Interviewer: The target is a phage gp6-like head-tail connector protein: MMYTIEQARNILRVDGSDNDEQITALVSAIPDYLTETTGYKAKDGVFSPVALTAGRFILWQWYYGENSDVDKVQRVIDCLLKALPAERAVNES

The starting antibody Fv, numbered sequentially along its heavy (HC) and light (LC) chains, is: VH: QVQLVQSGAEVKKPGSSVKVSCKASGGSFKYFQTNWVRQAPGQGLEWMGGIFLVPDKTNYAQKFQGRVTITADKSTSTAYMELSSLRSEDTAVYYCARPPQGEFGSYHDMGVWGQGTTVTVSS VL: QSVLTQPPSASGTPGQRVTISCSGSSSISDDSYFNWYQQLPGTAPKLLIYDDDDRPSGVPDRFSGSKSGTSASLAISGLQSEDEADYYCAASDYSLREAVFGGGIKLTVL

Folding the sequences together gives this model.
């Protein structure tokens, strides 16, 4: 998984395990989202720092929805996603 | 390359509803906002609203709030726009559009467009 | 409500440079960004410029965009007869979670 359940709870500022099933489902979908939007794939299961940073904002946005400060979070996500194609080209060589 | 194919032209009476479909193929559907834009004859473009499936989110232009319903079906990769209480000024070409795959922008960078669906509202 | 204002028409001659303007109302935020669309007669719009000044793949570099405050410009250099079209600016209005289009400008190539 891109993040452990404990890492994901910390990203989301969530206490306890009541939401773990939802959080795990969202975390599991982030790599697929990165691939479908950018073509990015982790090399040997290792995510780049840019991919990990994007994943934190994506997880926040997906979990909190309308409470996520959508405008600012989406702008950050868009900027980070633009950077991934350059890293993808390097990783494919 | 994603492609958007829309349902065929419709002729409607005032007061009725129309539902236009937009099928995506050849690319990802669920992670991109599908936008709906209309254009009345001889007029400009007008954004009506848009939908994501992941996350599950729908936004509407304030002008159309209460008359437009945008839905989607992940299993068929199809978005729908339903406009109710039709009036003659709703006569327009209705487009679906979305961001291109592999090039980024926000929800509203409409790089891929359907062919358009003509809706004619006449008494 | 956010409004983008474009002049109704512009003209140029082949080989020249033309600049098309788009003025945003005060409700257009500083965090907004501008897209430009070209629409040939009888066709769906085509994205020319996104994120103020970026070109999608396949758009020639003679099309360029710029932003100043809440206003945007599209420049077309080396004007060609096939550039005769309607041009729309658009802005994302994140405060209302809406997109907004300008009224469009008809470019005639003489």
């Amino acid at each position: 998984m891109m993040y452990t359940i404990e890492q994901a709870r910390n990203i989301l500022r969530v206490d306890g395990s009541d939401n773990d099933e939802q959080i795990t489902a969202l975390v599991s979908a982030i790599p697929d989202y990165l691939t479908e939007t950018t073509g990015y794939k982790a090399k040997d299961g290792v995510f780049s720092p840019v991919a990990l940073t994007a994943g934190r904002f994506i997880l926040w946005q997906w979990y909190y929805g309308e409470n996520s400060d959508v405008d600012k979070v989406q702008r950050v996500i868009d900027c980070l996603l633009k950077a991934l194609p350059a890293e993808r080209a390097v990783n494919e060589s | 390359q994603v492609q958007l194919v829309q349902s065929g032209a419709e002729v409607k009476k005032p007061g009725s509803s129309v539902k236009v479909s937009c099928k995506a193929s050849g690319g990802s559907f669920k992670y991109f906002q599908t936008n709906w834009v209309r254009q009345a004859p001889g007029q400009g473009l007008e954004w009506m609203g848009g939908i994501f499936l992941v996350p599950d989110k729908t936004n509407y232009a304030q002008k159309f709030q209460g008359r437009v319903t945008i839905t989607a079906d992940k299993s068929t990769s199809t978005a729908y726009m339903e406009l109710s209480s039709l009036r003659s000024e709703d006569t327009a070409v209705y487009y679906c559009a979305r961001p291109p795959q592999g090039e980024f922008g926000s929800y509203h960078d409409m790089g891929v467009w359907g062919q358009g669906t003509t809706v004619t509202v006449s008494s | 409500q956010s409004v983008l204002t474009q002049p109704p028409s512009a003209s140029g001659t082949p080989g020249q440079r033309v600049t098309i303007s788009c003025s945003g109302s005060s409700s257009i935020s500083d965090d907004s960004y501008f897209n430009w669309y070209q629409q040939l007669p009888g066709t769906a719009p085509k994205l020319l410029i996104y994120d103020d000044d970026d070109r999608p793949s396949g758009v020639p570099d003679r099309f360029s965009g710029s932003k100043s405050g809440t206003s945007a410009s599209l420049a077309i250099s080396g004007l060609q007869s096939e550039d005769e079209a309607d041009y729309y600016c658009a802005a994302s209005d994140y405060s209302l979670r809406e997109a907004v289009f300008g009224g469009g400008i008809k470019l005639t190539v003489l």

Designer: All structures and binding effects here are computed predictions, not measurements.

Interviewer: Does HC Gly105Glu strengthen binding?

Designer: No, predicted binding gets weaker. This CDR-H3 glycine has no steady target contact, and the variant cannot be placed reliably, so contacts don't explain the loss.

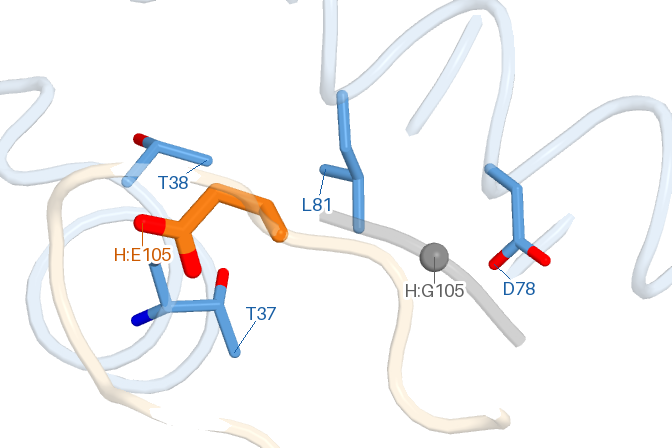
HC Gly105Glu, with the old residue gray, the new orange, and target Thr37, Thr38, Asp78 and Leu81 blue. Only one of the repeated predictions is pictured each time, with dashes for its possible hydrogen bonds; only those that persist from model to model count as bonds in the text.

Interviewer: Is combining HC Tyr31Lys, HC Gln101Ala and LC Tyr33Met favourable?

Designer: No, it is predicted to be strongly unfavourable. HC Tyr31 hydrogen-bonds to target Asp32 and lies against target Tyr33, Glu36 and Trp62. HC Gln101 touches target Glu36, and LC Tyr33 target Arg75. The replacements' contacts are uncertain, and their effects inseparable.

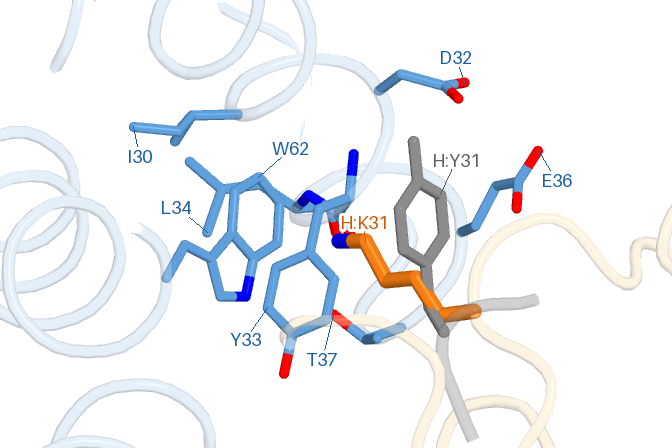
HC Tyr31Lys, overlaid on the earlier pose with target Asp32, Tyr33, Glu36 and Trp62.

Interviewer: Rate HC Tyr31Pro, HC Gly102Tyr and LC Ser95Tyr together: helps, hurts, or neutral?

Designer: Hurts badly in the prediction, with no dependable pose. Proline cannot supply HC Tyr31's aromatic ring or hydroxyl. Added bulk might also matter where HC Gly102 grazes target Thr37 and LC Ser95 makes a backbone hydrogen bond to target Asp71.

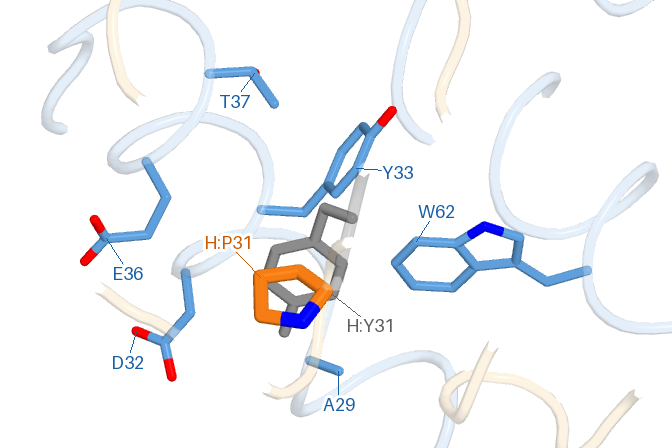
HC Tyr31Pro, with target Asp32, Tyr33, Glu36 and Trp62.

Interviewer: What verdict would you give LC Asp31Gly?

Designer: Neutral; predicted binding is flat. The aspartate has no steady contact to lose. Glycine's backbone hydrogen-bonds to target Arg75, which also gains a salt bridge with LC Asp52, while LC Arg97 leaves target Val70.

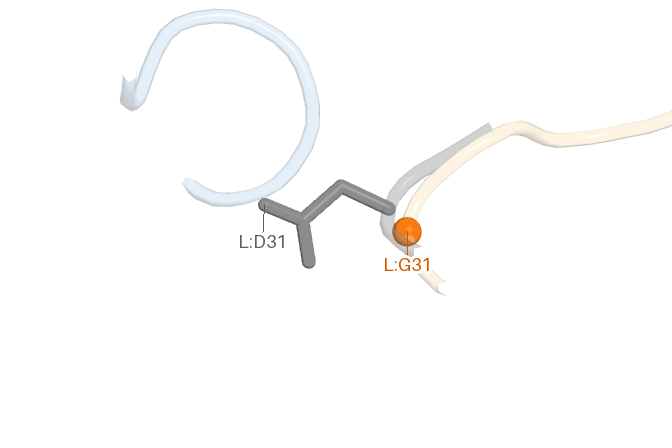
LC Asp31Gly, with no target residue near enough to draw.

Interviewer: Do HC Ser28Arg, HC Tyr31Asn and LC Tyr94Arg together strengthen binding?

Designer: No, predicted binding gets much weaker. The original residues contact target Glu36, Asp32 and Asp71 respectively. Arginines might seem suited to such acidic neighbours, but two aromatic rings disappear, and no trustworthy pose emerges.

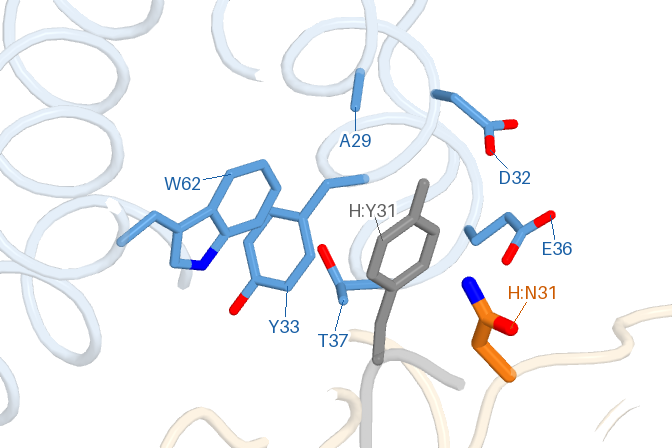
HC Tyr31Asn, overlaid on the earlier pose with target Asp32, Tyr33 and Glu36.

Interviewer: Could you say whether HC Phe104Asn is favourable?

Designer: Neutral, as modelled. Phenylalanine rests against target Thr37, Thr38, Leu81 and Lys82, whereas asparagine only brushes the threonines. The pose shifts and LC Tyr94 meets target Arg75, but the contacts don't explain why losing the ring is tolerated.

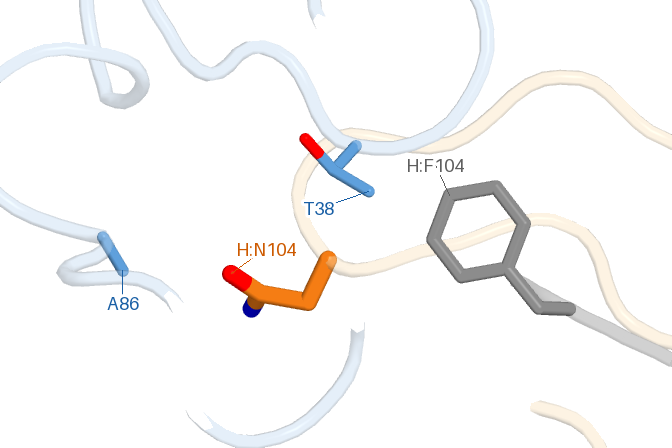
HC Phe104Asn, with target Thr38 and Ala86.

Interviewer: Rate LC Asp51Gly: helps, hurts, or neutral?

Designer: Neutral, by prediction. A salt bridge to target Lys82 goes, and glycine makes no steady contact. LC Asp52 pairs with target Arg75, perhaps compensating. The starting design remains the running best.

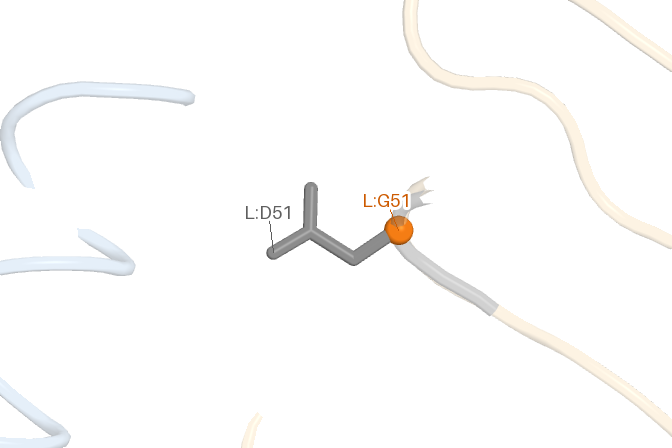
LC Asp51Gly, with no target residue near enough to draw.

Interviewer: What is your verdict on HC Phe104Tyr?

Designer: Favourable; predicted binding rises sharply, making this the running best. The ring still lies against target Thr37 and Leu81, while the residue gains a hydrogen bond to target Asp78 and a backbone one with Thr37. The hydroxyl probably suits an acidic group bordering a nonpolar patch.

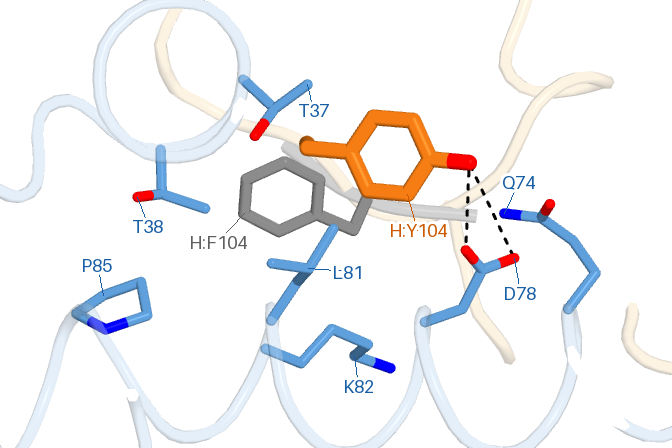
HC Phe104Tyr, with target Thr37, Asp78, Leu81 and Lys82.

Interviewer: Does LC Ser95Arg strengthen binding from there?

Designer: No, predicted binding weakens. Serine now only grazes target Asp71. Arginine presses against it but approaches target Arg75, suggesting repulsion between positive charges. HC Gly102 and HC Glu103 also lose backbone hydrogen bonds with target Thr37.

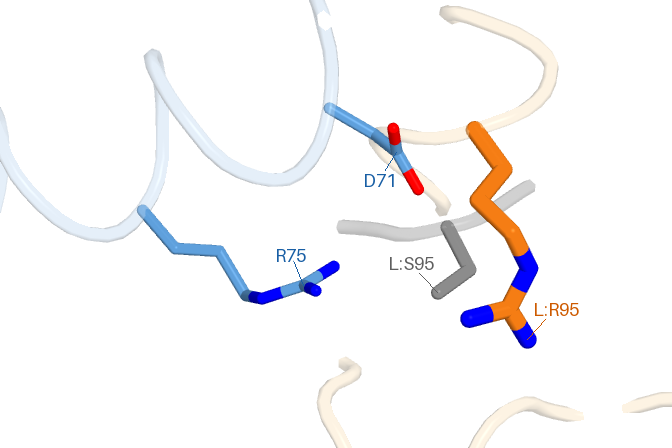
LC Ser95Arg, with target Asp71 and Arg75.

Interviewer: Is combining HC Ser28Gly, HC Gln101Pro and LC Tyr94Gly favourable?

Designer: No, the prediction is very unfavourable. LC Tyr94 touches target Gln74 and Arg75 and hydrogen-bonds to Asp78; glycine keeps none of this. HC Gly28 trades packing for a backbone bond to target Glu36, while HC Pro101 loses a faint contact there. The pose shifts and CDR-H3 backbone bonds break, with no single mutation clearly responsible.

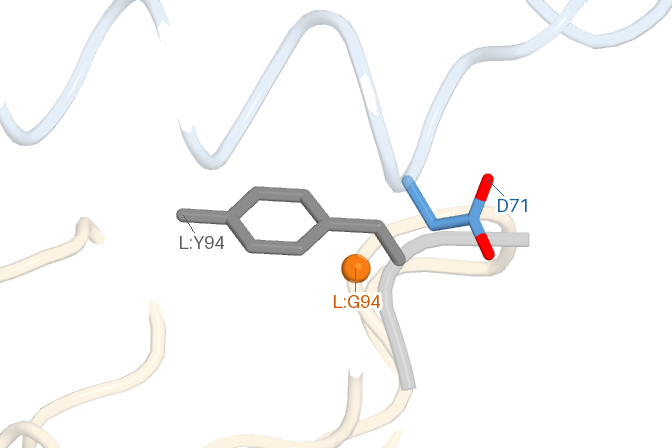
LC Tyr94Gly, with target Asp71.

Interviewer: Rate HC Phe32Glu, HC Gly105Trp and LC Tyr94Trp together.

Designer: They hurt predicted binding greatly. HC Phe32 sits against target Glu36 and Thr37, where a negative charge may be unwelcome. In the shifted pose, neither new HC residue holds a contact, and LC Trp94 touches target Asp71 and Gln74 without tyrosine's bond to Asp78.

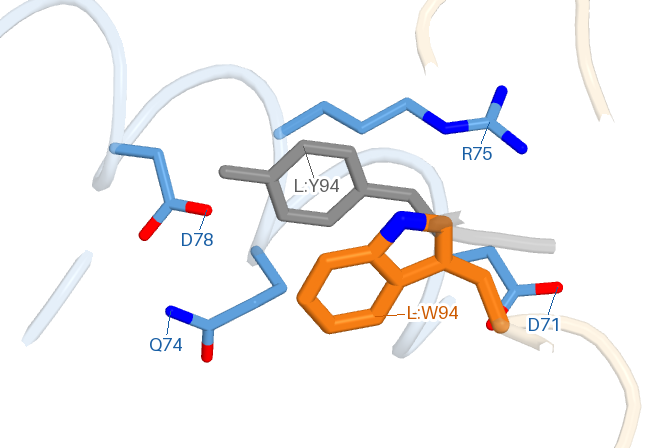
LC Tyr94Trp, with target Asp71, Gln74, Arg75 and Asp78.

Interviewer: What verdict would you give HC Gly102Trp, HC Ser106Lys and LC Asp31Glu?

Designer: Unfavourable; computed binding goes down. Tryptophan reaches target Gly39 and Arg88 but loses glycine's backbone bond with target Glu36. Lysine nears the like-charged target Lys82, and both HC positions 104 and 106 lose hydrogen bonds to target Asp78, plausibly a cost. LC Glu31 preserves a salt bridge with target Arg75.

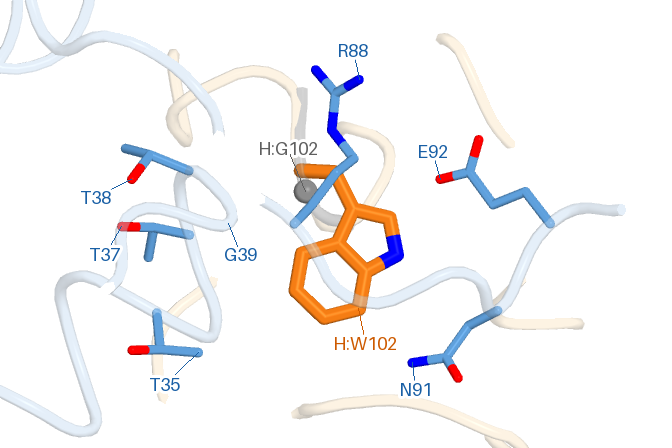
HC Gly102Trp, with target Thr37, Gly39 and Arg88.

Interviewer: Does HC Pro55Ile strengthen binding?

Designer: Yes, predicted binding strengthens, and this becomes the running best. Proline touches target Gln61; isoleucine settles against target Trp62 as the pose shifts. HC Phe52 joins it, and HC Tyr107 hydrogen-bonds to target Gln61. A branched hydrophobic side chain likely suits tryptophan's broad ring.

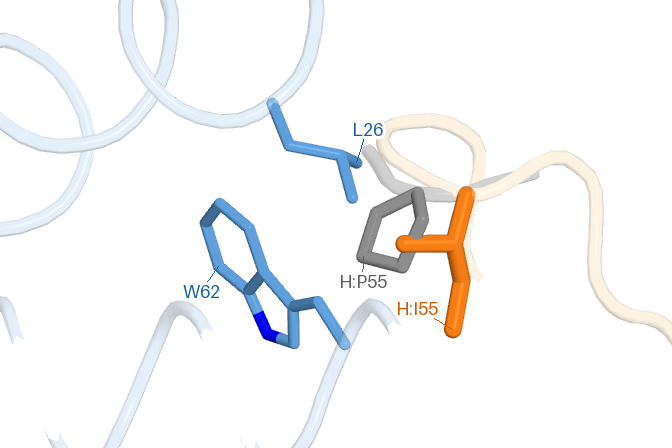
HC Pro55Ile, with target Leu26 and Trp62.

Interviewer: Could you say whether HC Tyr31Arg is favourable?

Designer: No, it is predicted to be highly unfavourable. Tyrosine covers target Ala29, Asp32, Tyr33 and Glu36 and hydrogen-bonds to Asp32; arginine yields no reliable pose. This round isolates the position, suggesting that complementary charge cannot replace the ring's fit.

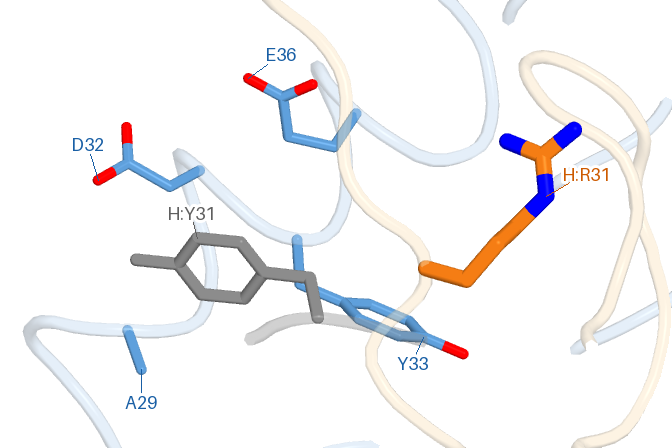
HC Tyr31Arg, overlaid on the earlier pose with target Ala29, Asp32, Tyr33 and Glu36.

Interviewer: Rate HC His108Tyr, LC Tyr50Glu and LC Asp93Ala together.

Designer: They help predicted binding, and all three enter the running best. HC position 108 and LC framework position 50 have no steady target contact before or after. Alanine removes a negative charge beside target Asp71, although LC Asp31 now approaches it. HC Tyr104 gains packing with target Thr38 and Lys82. Reduced repulsion may contribute, but no mutation earns individual credit.

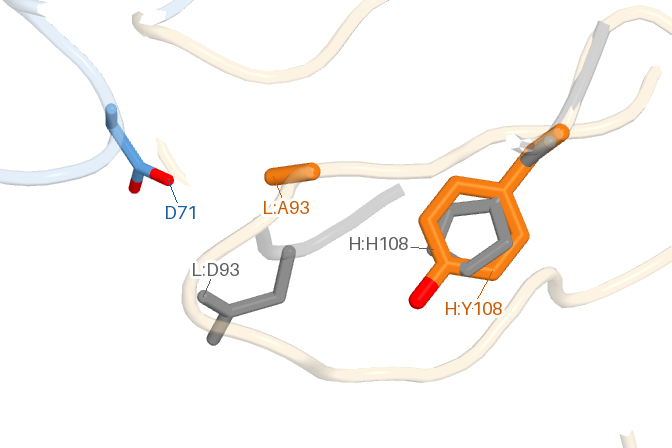
LC Asp93Ala and HC His108Tyr, with target Asp71.

Interviewer: What is your verdict on HC Val54Leu, LC Asp54Trp and LC Tyr94Thr?

Designer: Unfavourable; modelled binding falls. Leucine keeps target Trp62 and adds Ala29 and Tyr33. However, tryptophan replaces the salt bridge to target Lys82 with packing, and threonine touches target Asp71 without tyrosine's reach to Gln61, Gly65 and Val70. Those losses, plus two CDR-H3 backbone bonds, may outweigh the gain.

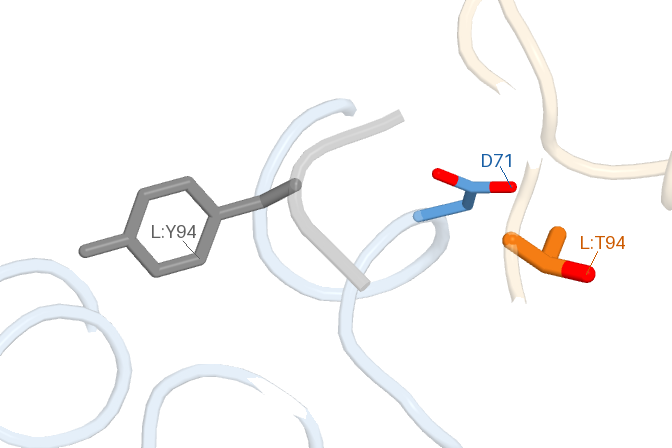
LC Tyr94Thr, with target Asp71.

Interviewer: Does HC Tyr104Phe strengthen binding?

Designer: No, predicted binding gets weaker. Phenylalanine retains the packing but loses hydrogen bonds to target Gln74 and Asp78 and the backbone bond with target Thr37. That supports a role for the hydroxyl.

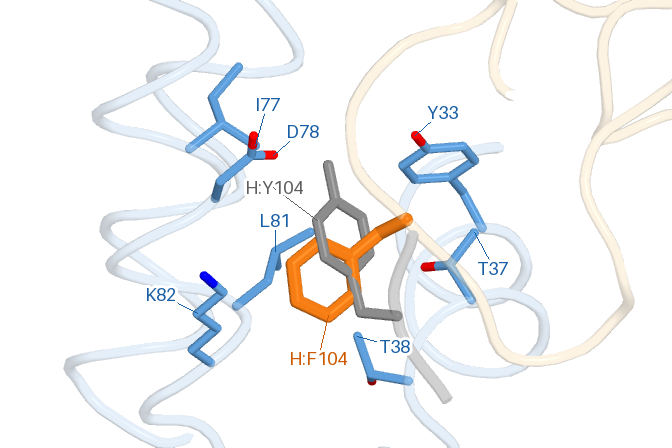
HC Tyr104Phe, with target Thr37, Asp78, Leu81 and Lys82.

Interviewer: Is combining HC Glu103Gln, HC Ser106Lys and LC Asp52Trp favourable?

Designer: Neutral in the prediction, so the running best stands. Glutamine keeps the backbone bond with target Thr37. Lysine turns a glancing contact with target Asp78 into a salt bridge, while tryptophan gives one up with target Arg75. These effects may cancel.

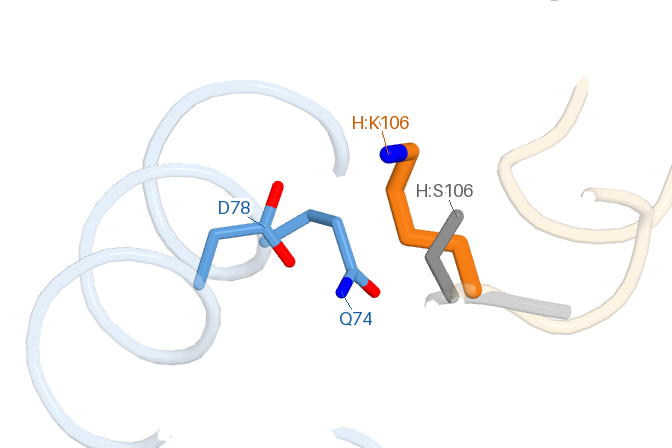
HC Ser106Lys, with target Gln74 and Asp78.

Interviewer: Which design is best overall?

Designer: The one carrying HC Pro55Ile, HC Phe104Tyr, HC His108Tyr, LC Tyr50Glu and LC Asp93Ala. It has a confidently modelled interface and is predicted to bind far better than the start.

Its sequence is: VH: QVQLVQSGAEVKKPGSSVKVSCKASGGSFKYFQTNWVRQAPGQGLEWMGGIFLVIDKTNYAQKFQGRVTITADKSTSTAYMELSSLRSEDTAVYYCARPPQGEYGSYYDMGVWGQGTTVTVSS VL: QSVLTQPPSASGTPGQRVTISCSGSSSISDDSYFNWYQQLPGTAPKLLIEDDDDRPSGVPDRFSGSKSGTSASLAISGLQSEDEADYYCAASAYSLREAVFGGGIKLTVL

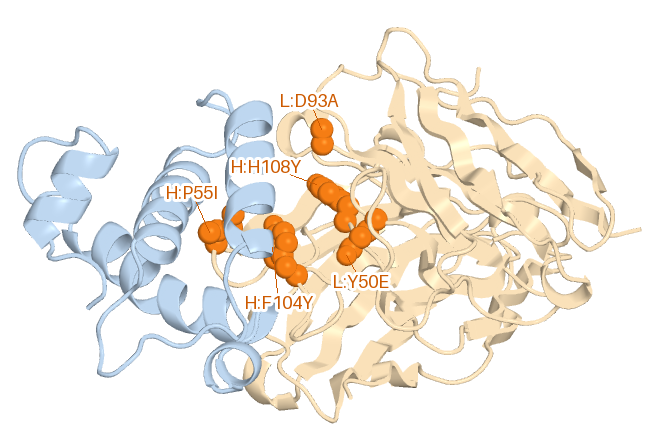
The final complex, with the target pale blue, the binder pale orange and side chains differing from the start as orange spheres.

Interviewer: What does this target want from a binder?

Designer: The predictions favour tyrosines that both pack and hydrogen-bond: HC Tyr31 against target Asp32, Tyr33 and Glu36, and HC Tyr104 against target Gln74, Asp78 and Leu81. They also favour hydrophobic cover for target Trp62, from HC Ile55 alongside HC Phe52 and HC Val54.

Less directly, they support an aromatic LC Tyr94 and backbone hydrogen bonds from HC positions 102 to 104 to target Glu36 and Thr37. Acidic CDR-L2 residues complement target Arg75 and Lys82, though LC Asp51 appears dispensable in the starting design.

They argue against replacing HC Tyr31, removing HC Tyr104's hydroxyl, or introducing HC Glu105 or LC Arg95. Target Asp71, Arg75, Asp78 and Lys82 alternate in charge along a helix, so a side chain attracted to one risks repulsion from the next.